Substitutions in a minibinder designed against a rhodanese-like domain-containing protein

The target is a rhodanese-like domain-containing protein from Pontivivens ytuae.

Target sequence: MVAEANTVVEHIPAADALGLVEHPDVQFIDLRDVREVHREGHIPGDYHCPRGMLEFWLDPTSEYAKSVFQQDKKYVFYCAAGMRSALAARTAQEMGLRNVAHIEDGFAGWRAAGGPVKERLRIL

Starting binder sequence: GSPEAEEEFEELMEEAEEIEDIYEELMEDDASKEELRRFARRIRRFIQRIRRFLARNPGEDREIRRYARKFLRVLRRLLRRVEELLRQ

In silico complex, binder last:
């Protein structure tokens, strides 16, 4: 499944994506759940879209559609290790989202590459 | 979980972070009593919003409900601190 998705979805090593942080033409999408984000932090400037909401938030005919997915940007999906994001990015492409990529080694690769990390829900 | 509940929970997370940022700024700058009163009102509104969220979503995902209850605990503690400052 993941290997097949990576044949049709652009996949980027985290080390090659560091220069895209807060780039005005790029939107990182964090697919992890609230526990992962709270525990480990996240990429500055990203948008949190838990995997279970993706189709609802992408579909422009859904009452849950989010304007973040209706912009002229490169959408870079990520999860913890790159497996969920490969499948999610393929789904997003199939649903008509343009200019889609994902971080092939996930947030783990991001940390290993020394990428910037921002805390969330610090008050807890 | 319903899409409505998940969407609202995302909004709760965003507000919690905004509350956190405001608190840090107010403590750093020796906030006026007027600023503290506005902040207390915002905390009270957020507490009520979370209570309504929990009441409307009794069967929602255990994780979301757990985090909503964590927010309430922290916000009540924060409100008490702000109210104490207002009495000084």
């Amino acid at each position: 499944m993941v290997a097949e998705a990576n044949t049709v979805v652009e996949h980027i090593p985290a080390a090659d994506a560091l220069g895209l942080v807060e780039h005005p033409d790029v939107q990182f999408i964090d697919l992890r759940d609230v526990r992962e984000v709270h525990r480990e932090g996240h990429i500055p400037g990203d948008y949190h879209c838990p995997r279970g909401m993706l189709e609802f938030w992408l579909d422009p005919t859904s009452e849950y559609a989010k304007s973040v997915f209706q912009q002229d940007k490169k959408y870079v999906f990520y999860c913890a290790a790159g497996m969920r994001s490969a499948l999610a990015a393929r789904t997003a492409q199939e649903m008509g989202l343009r200019n889609v990529a994902h971080i092939e080694d996930g947030f783990a690769g991001w940390r290993a590459a020394g990428g910037p990390v921002k805390e969330r829900l610090r008050i807890l | 979980g319903s899409p409505e509940a998940e969407e609202e929970f995302e909004e709760l997370m965003e507000e919690a972070e905004e509350i956190e940022d405001i608190y840090e700024e107010l403590m750093e700058d020796d906030a006026s009593k007027e600023e503290l009163r506005r902040f207390a009102r915002r905390i009270r509104r957020f507490i009520q919003r979370i209570r309504r969220f929990l009441a409307r979503n009794p069967g929602e995902d255990r994780e979301i409900r757990r985090y909503a209850r964590k927010f309430l605990r922290v916000l009540r503690r924060l409100l008490r601190r702000v109210e104490e400052l207002l009495r000084q």

All target–binder complexes here are modeled, so every binding outcome is a prediction rather than a measurement.

The first mutant, with binder substitutions Pro3Thr and Glu63Lys, is predicted to be very harmful relative to the starting design, which remains the parent. No reliable binding mode emerges. Pro3 originally rests on target Phe56 and Tyr64, and binder Glu63 forms a salt bridge with target Arg35, which lysine would probably repel.

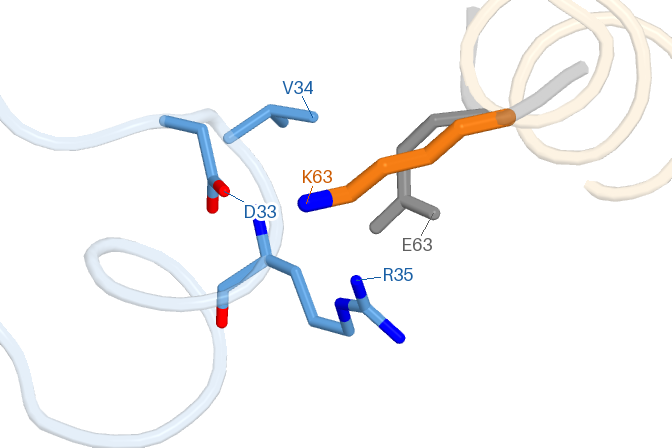
Glu63Lys near target Asp33, Val34 and Arg35, overlaid on the parent pose, with the old side chain gray, the new one orange and target residues blue. Dashes in these pictures mark polar contacts in a single prediction; a bond that most other predictions lack is treated as absent in the text.

Glu7Ser with Glu14Asn is also predicted to be very harmful, leaving the binder without a dependable placement. Serine cannot keep Glu7's salt bridge to target Lys66, while Glu14 only grazes target Arg120 in the parent.

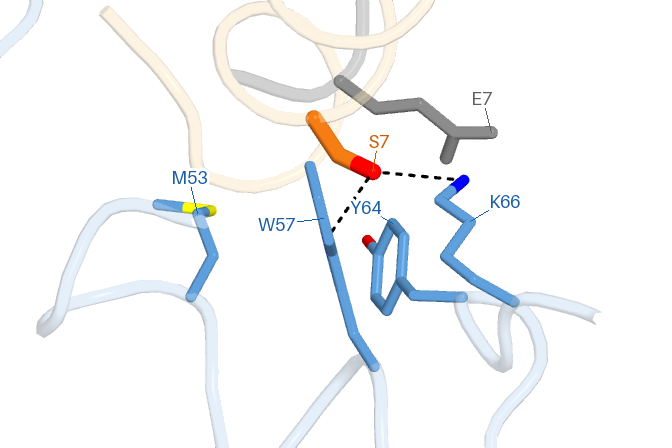
Glu7Ser with target Met53, Trp57, Tyr64 and Lys66.

For Glu4Gln with Phe9Pro, the prediction is severe harm. Glu4 hydrogen-bonds to target Tyr64 but lies near the like-charged target Glu63, and Phe9 contacts target Val34. Proline may disrupt the first helix, which could explain why the model finds no clear pose.

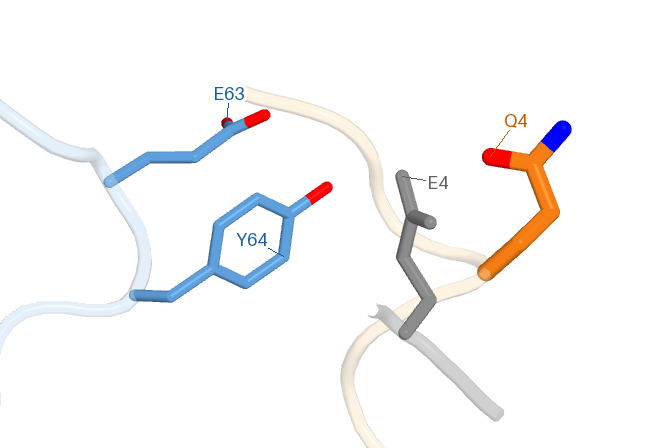
Glu4Gln near target Glu63 and Tyr64, overlaid on the parent pose.

Combining Glu4Asp, Phe9Met and Phe71Tyr is predicted to be very harmful. Aspartate keeps the negative charge, methionine removes the ring beside target Val34, and tyrosine adds a hydroxyl where Phe71 meets target Leu121 and Leu124. With the pose unresolved, the cause is uncertain.

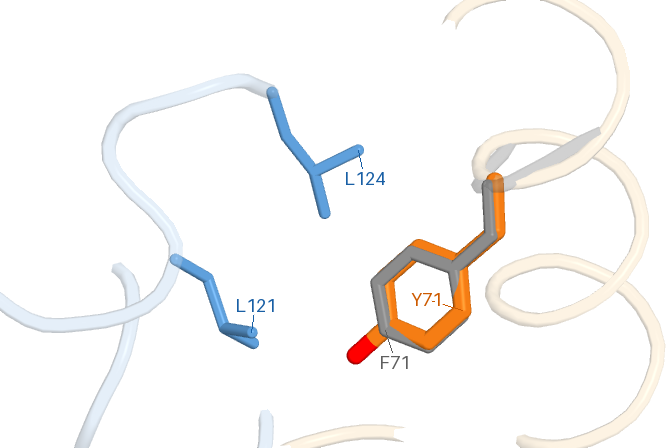
Phe71Tyr near target Leu121 and Leu124, overlaid on the parent pose.

Glu63Gln with Tyr67Asn is predicted to do great harm, and its placement is unreliable. Glutamine lacks the charge that pairs with target Arg35. Asparagine is probably too small to replace Tyr67, which touches target Val34, Arg35, Leu121 and Leu124 and hydrogen-bonds to His38.

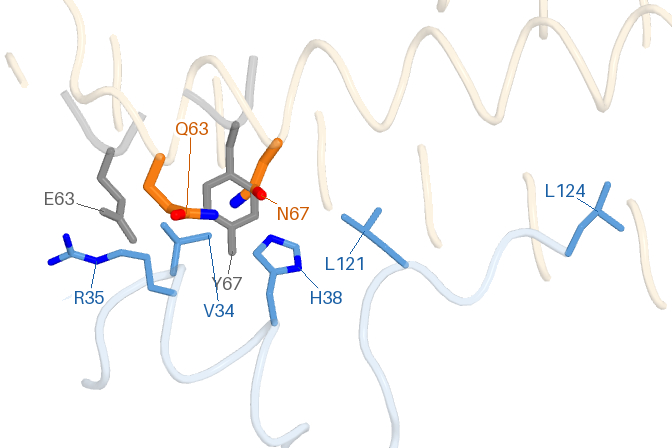
Tyr67Asn and Glu63Gln with target Val34, Arg35, His38, Leu121 and Leu124.

The pair Glu4Leu and Glu63Tyr is predicted to be very harmful. Leucine cannot hydrogen-bond to target Tyr64, and tyrosine cannot form a salt bridge with target Arg35. Either loss could underlie the poorly defined complex.

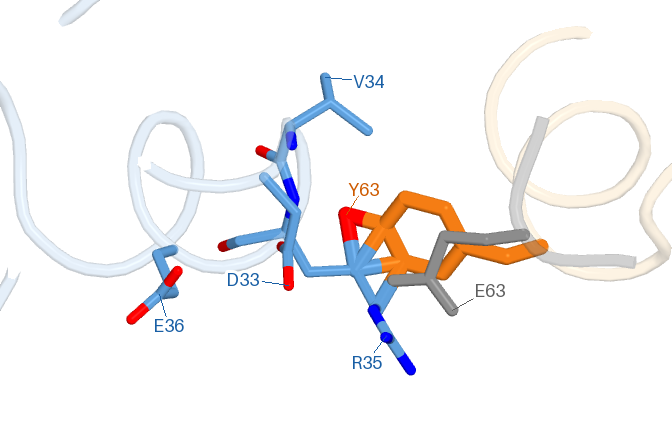
Glu63Tyr with target Asp33, Val34, Arg35 and Glu36.

Glu7Val with Tyr67Asp is likewise predicted to be very harmful, with no convincing pose. Valine forfeits the bridge to target Lys66, and aspartate puts a small, charged group where the ring covers a largely hydrophobic target patch.

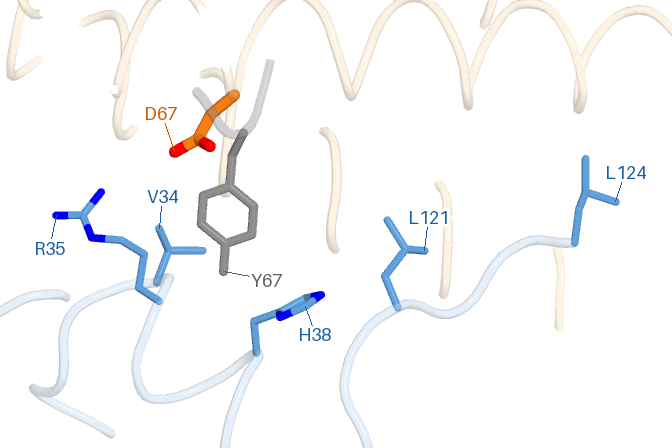
Tyr67Asp with target Val34, Arg35, His38, Leu121 and Leu124.

Glu4Lys, Glu17Ala and Lys70Met together are predicted to be harmful, though less severely. Lysine might suit nearby target Glu63, but alanine removes Glu17's salt bridge to target Arg120 and hydrogen bond to the Leu121 backbone. Lys70 originally touches target Leu124; the new contacts cannot be modeled reliably.

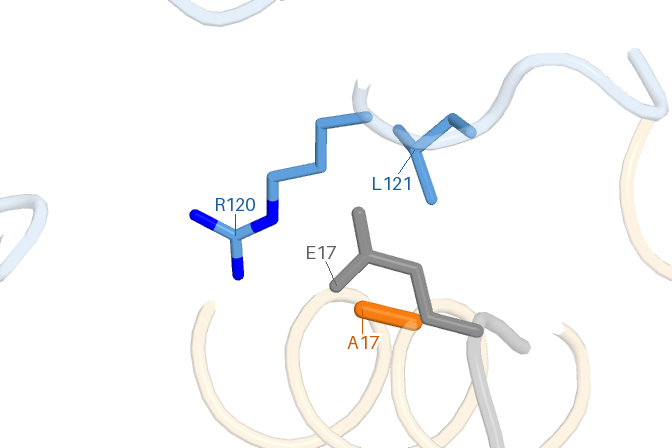
Glu17Ala with target Arg120 and Leu121.

Pro3Leu, Glu4Arg and Glu10Tyr are jointly predicted to be very helpful, and this mutant becomes the parent. Leu3 keeps target Phe56 and Tyr64 and also reaches Met53. Arg4 gives up contact with target Tyr64 but turns repulsion from target Glu63 into a salt bridge. Tyr10 loses the hydrogen bond to target His48 and lies against Pro50, Met53 and Trp57. Better hydrophobic coverage and charge pairing plausibly contribute, although no substitution is tested alone.

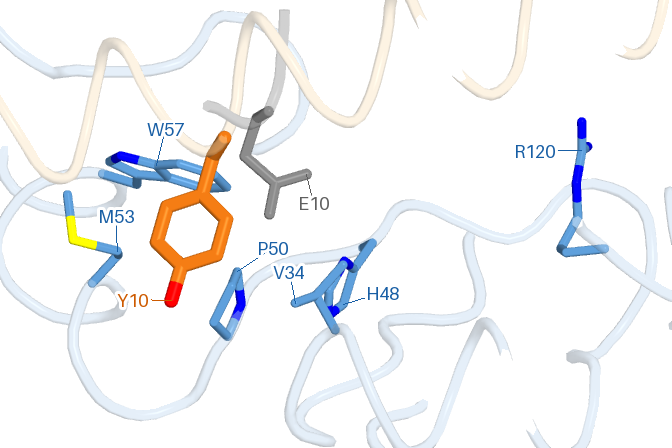
Glu10Tyr with target Val34, His48, Pro50, Met53, Trp57 and Arg120.

Against this new parent, Leu3Arg with Glu24Tyr is predicted to be very harmful, and the pose becomes uncertain. Arginine brings charge to the hydrophobic patch that Leu3 covers, while tyrosine removes the salt bridge that Glu24 makes here with target Lys118.

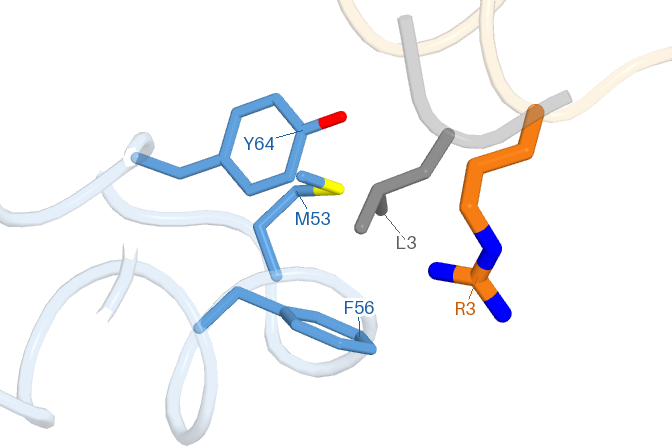
Leu3Arg with target Met53, Phe56 and Tyr64.

Severe harm is predicted for Glu7Tyr, Tyr10Ile and Glu17Gln, which yield no trustworthy complex. Tyrosine may crowd Glu7's site among target Trp57, Tyr64 and Lys66, and isoleucine may not span the surface beneath Tyr10. Glutamine could in principle keep Glu17's hydrogen bond to target His38.

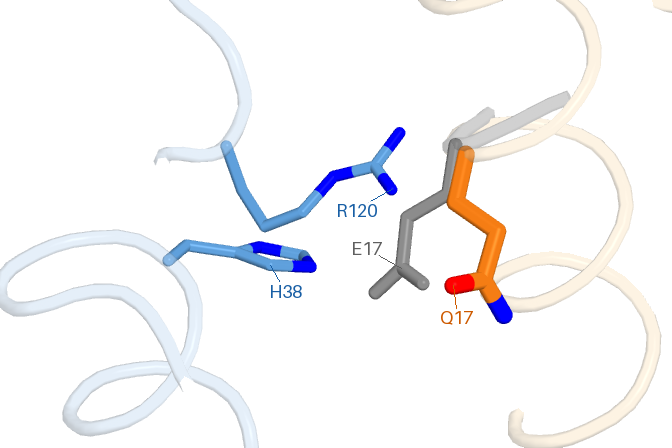
Glu17Gln near target His38 and Arg120, overlaid on the parent pose.

Ala5Phe with Glu6Arg is predicted to be helpful, and both are carried forward. Position 5 makes no persistent target contact before or after, and position 6 only brushes target Met53 in either form. The contacts do not explain the gain.

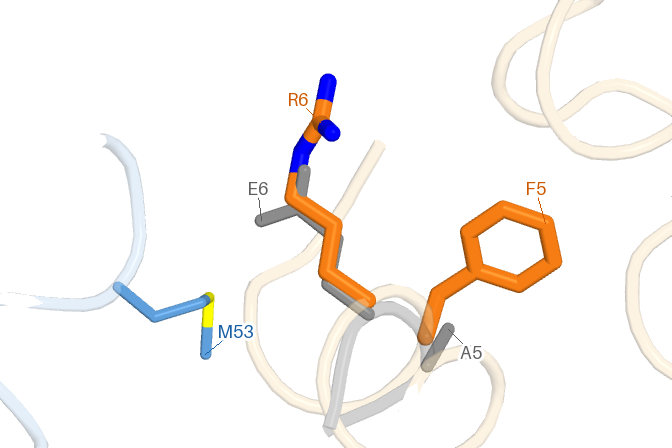
Glu6Arg and Ala5Phe with target Met53.

Glu7Ser, Glu14Asn and Val74Thr are predicted to be harmless but bring no clear gain, so the parent stays. Ser7 retains the hydrogen bond to target Trp57 and contact with Tyr64, but not the Lys66 bridge. Where Glu14 only skims target Tyr47, Asn14 sits against Tyr47 and His48 and hydrogen-bonds to the His48 backbone. Thr74, like valine, touches target Leu124. Gains may offset losses, which include Glu17's hydrogen bonds to target His38 and Arg120. The first two substitutions fare badly in the starting design, so their effect apparently depends on background.

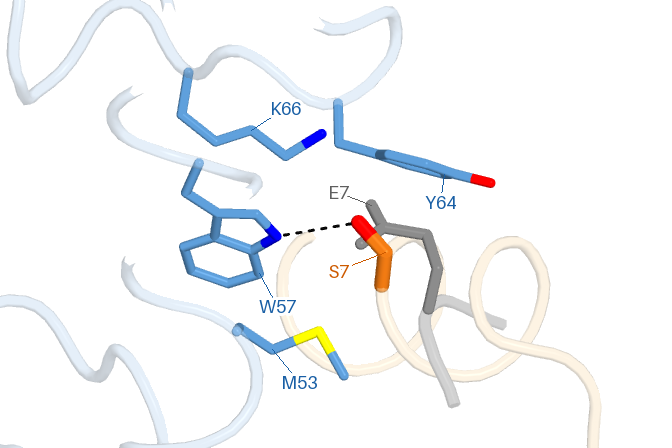
Glu7Ser with target Met53, Trp57, Tyr64 and Lys66.

The mutant carrying Arg4Glu, Glu7His and Met13Tyr is predicted to be harmful. Arg4 only lightly contacts the target in this parent, but glutamate restores the like-charge approach to target Glu63. His7 keeps the hydrogen bond to target Trp57 and loses the Lys66 bridge. Tyr13 adds target His48 and Leu121 to methionine's Val34 contact, while Phe9 and Phe71 lose their contacts with Val34 and Leu121, respectively. Repulsion and displaced packing may outweigh the additions.

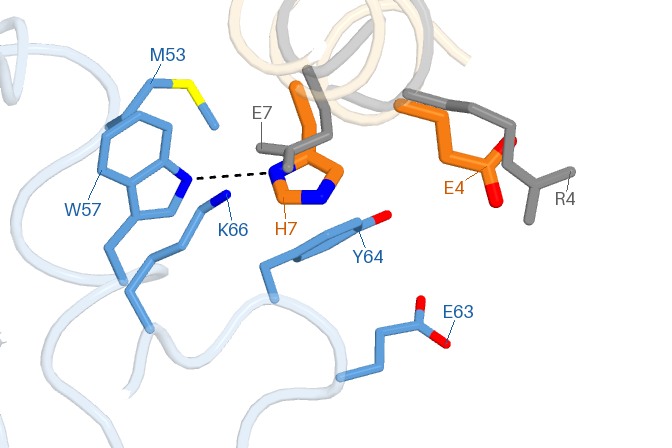
Glu7His and Arg4Glu with target Met53, Trp57, Glu63, Tyr64 and Lys66.

Glu14Asn, Glu20Val and Phe46Leu are predicted to be harmful together. Asn14 again engages target Tyr47 and His48, adding a hydrogen bond to Arg120, and position 46 has no lasting target contact either way. Val20 still touches target Leu121 and Ile123 but loses glutamate's salt bridge to Arg120 and hydrogen bonds to the Leu121 and Arg122 backbone. That loss is a likely cause, though an effect of Leu46 on the binder's fold is possible.

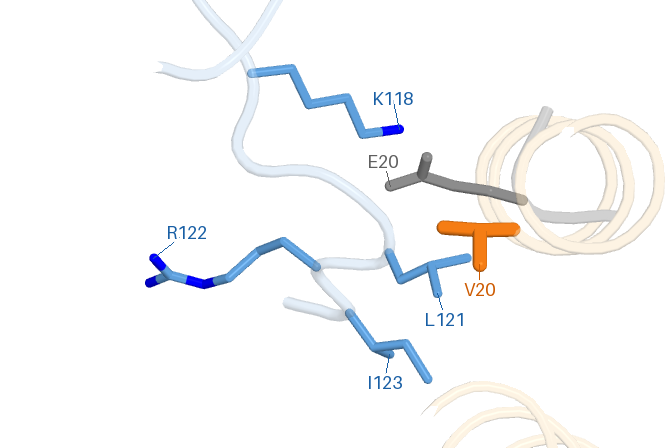
Glu20Val with target Lys118, Leu121, Arg122 and Ile123, the parent overlaid on the mutant pose.

Glu7Ser, Met13Glu and Glu14Asn are predicted to be helpful, and all three are kept. Ser7 holds target Trp57 and Tyr64, while binder Glu11 takes over the Lys66 salt bridge. Asn14 contacts target Tyr47 and hydrogen-bonds to Arg120 and the His48 backbone. Glu13 preserves methionine's contact with target Val34 and adds hydrogen bonds to His38 and His48 and a salt bridge to Arg120, as Glu17 loses its bonds to His38 and Arg120. Comparison with the neutral mutant containing Ser7 and Asn14 points to Glu13, although that mutant also carries Thr74.

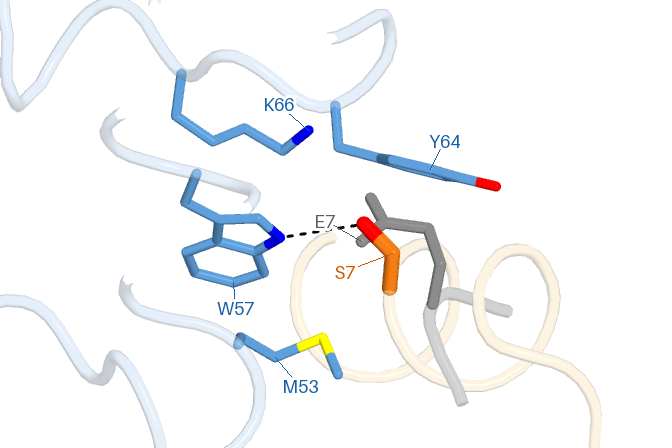
Glu7Ser with target Met53, Trp57, Tyr64 and Lys66.

This last mutant is the best design, with a confidently modeled interface and predicted binding far better than at the start. It carries Pro3Leu, Glu4Arg, Ala5Phe, Glu6Arg, Glu7Ser, Glu10Tyr, Met13Glu and Glu14Asn.

Final binder sequence: GSLRFRSEFYELENEAEEIEDIYEELMEDDASKEELRRFARRIRRFIQRIRRFLARNPGEDREIRRYARKFLRVLRRLLRRVEELLRQ

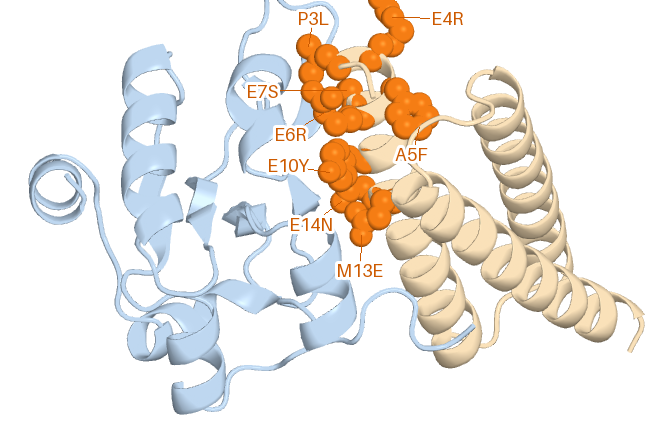
The final complex, with the target pale blue, the binder pale orange and side chains that differ from the start as orange spheres.

The predictions favor a first helix that covers target Pro50, Met53, Phe56, Trp57 and Tyr64 with hydrophobic side chains, here Leu3 and Tyr10, and offers Arg4 to target Glu63. Small, polar Ser7 fits beside target Trp57 in this setting. Further along, they favor polar partners: Glu13 and Asn14 for target His38, His48 and Arg120, and acidic residues at 17, 20, 21 and 24 for target Lys118, Arg122 and the neighboring loop backbone. The third helix supplies Glu63 for target Arg35, Tyr67 for Val34 and His38, and Phe71 and Val74 for Leu121 and Leu124.

The predictions disfavor charge at binder position 3, an acid at 4, proline at 9, loss of the acid at 17, 20 or 63, and small polar residues at 67. Because every mutant combines substitutions, these individual preferences remain inferences.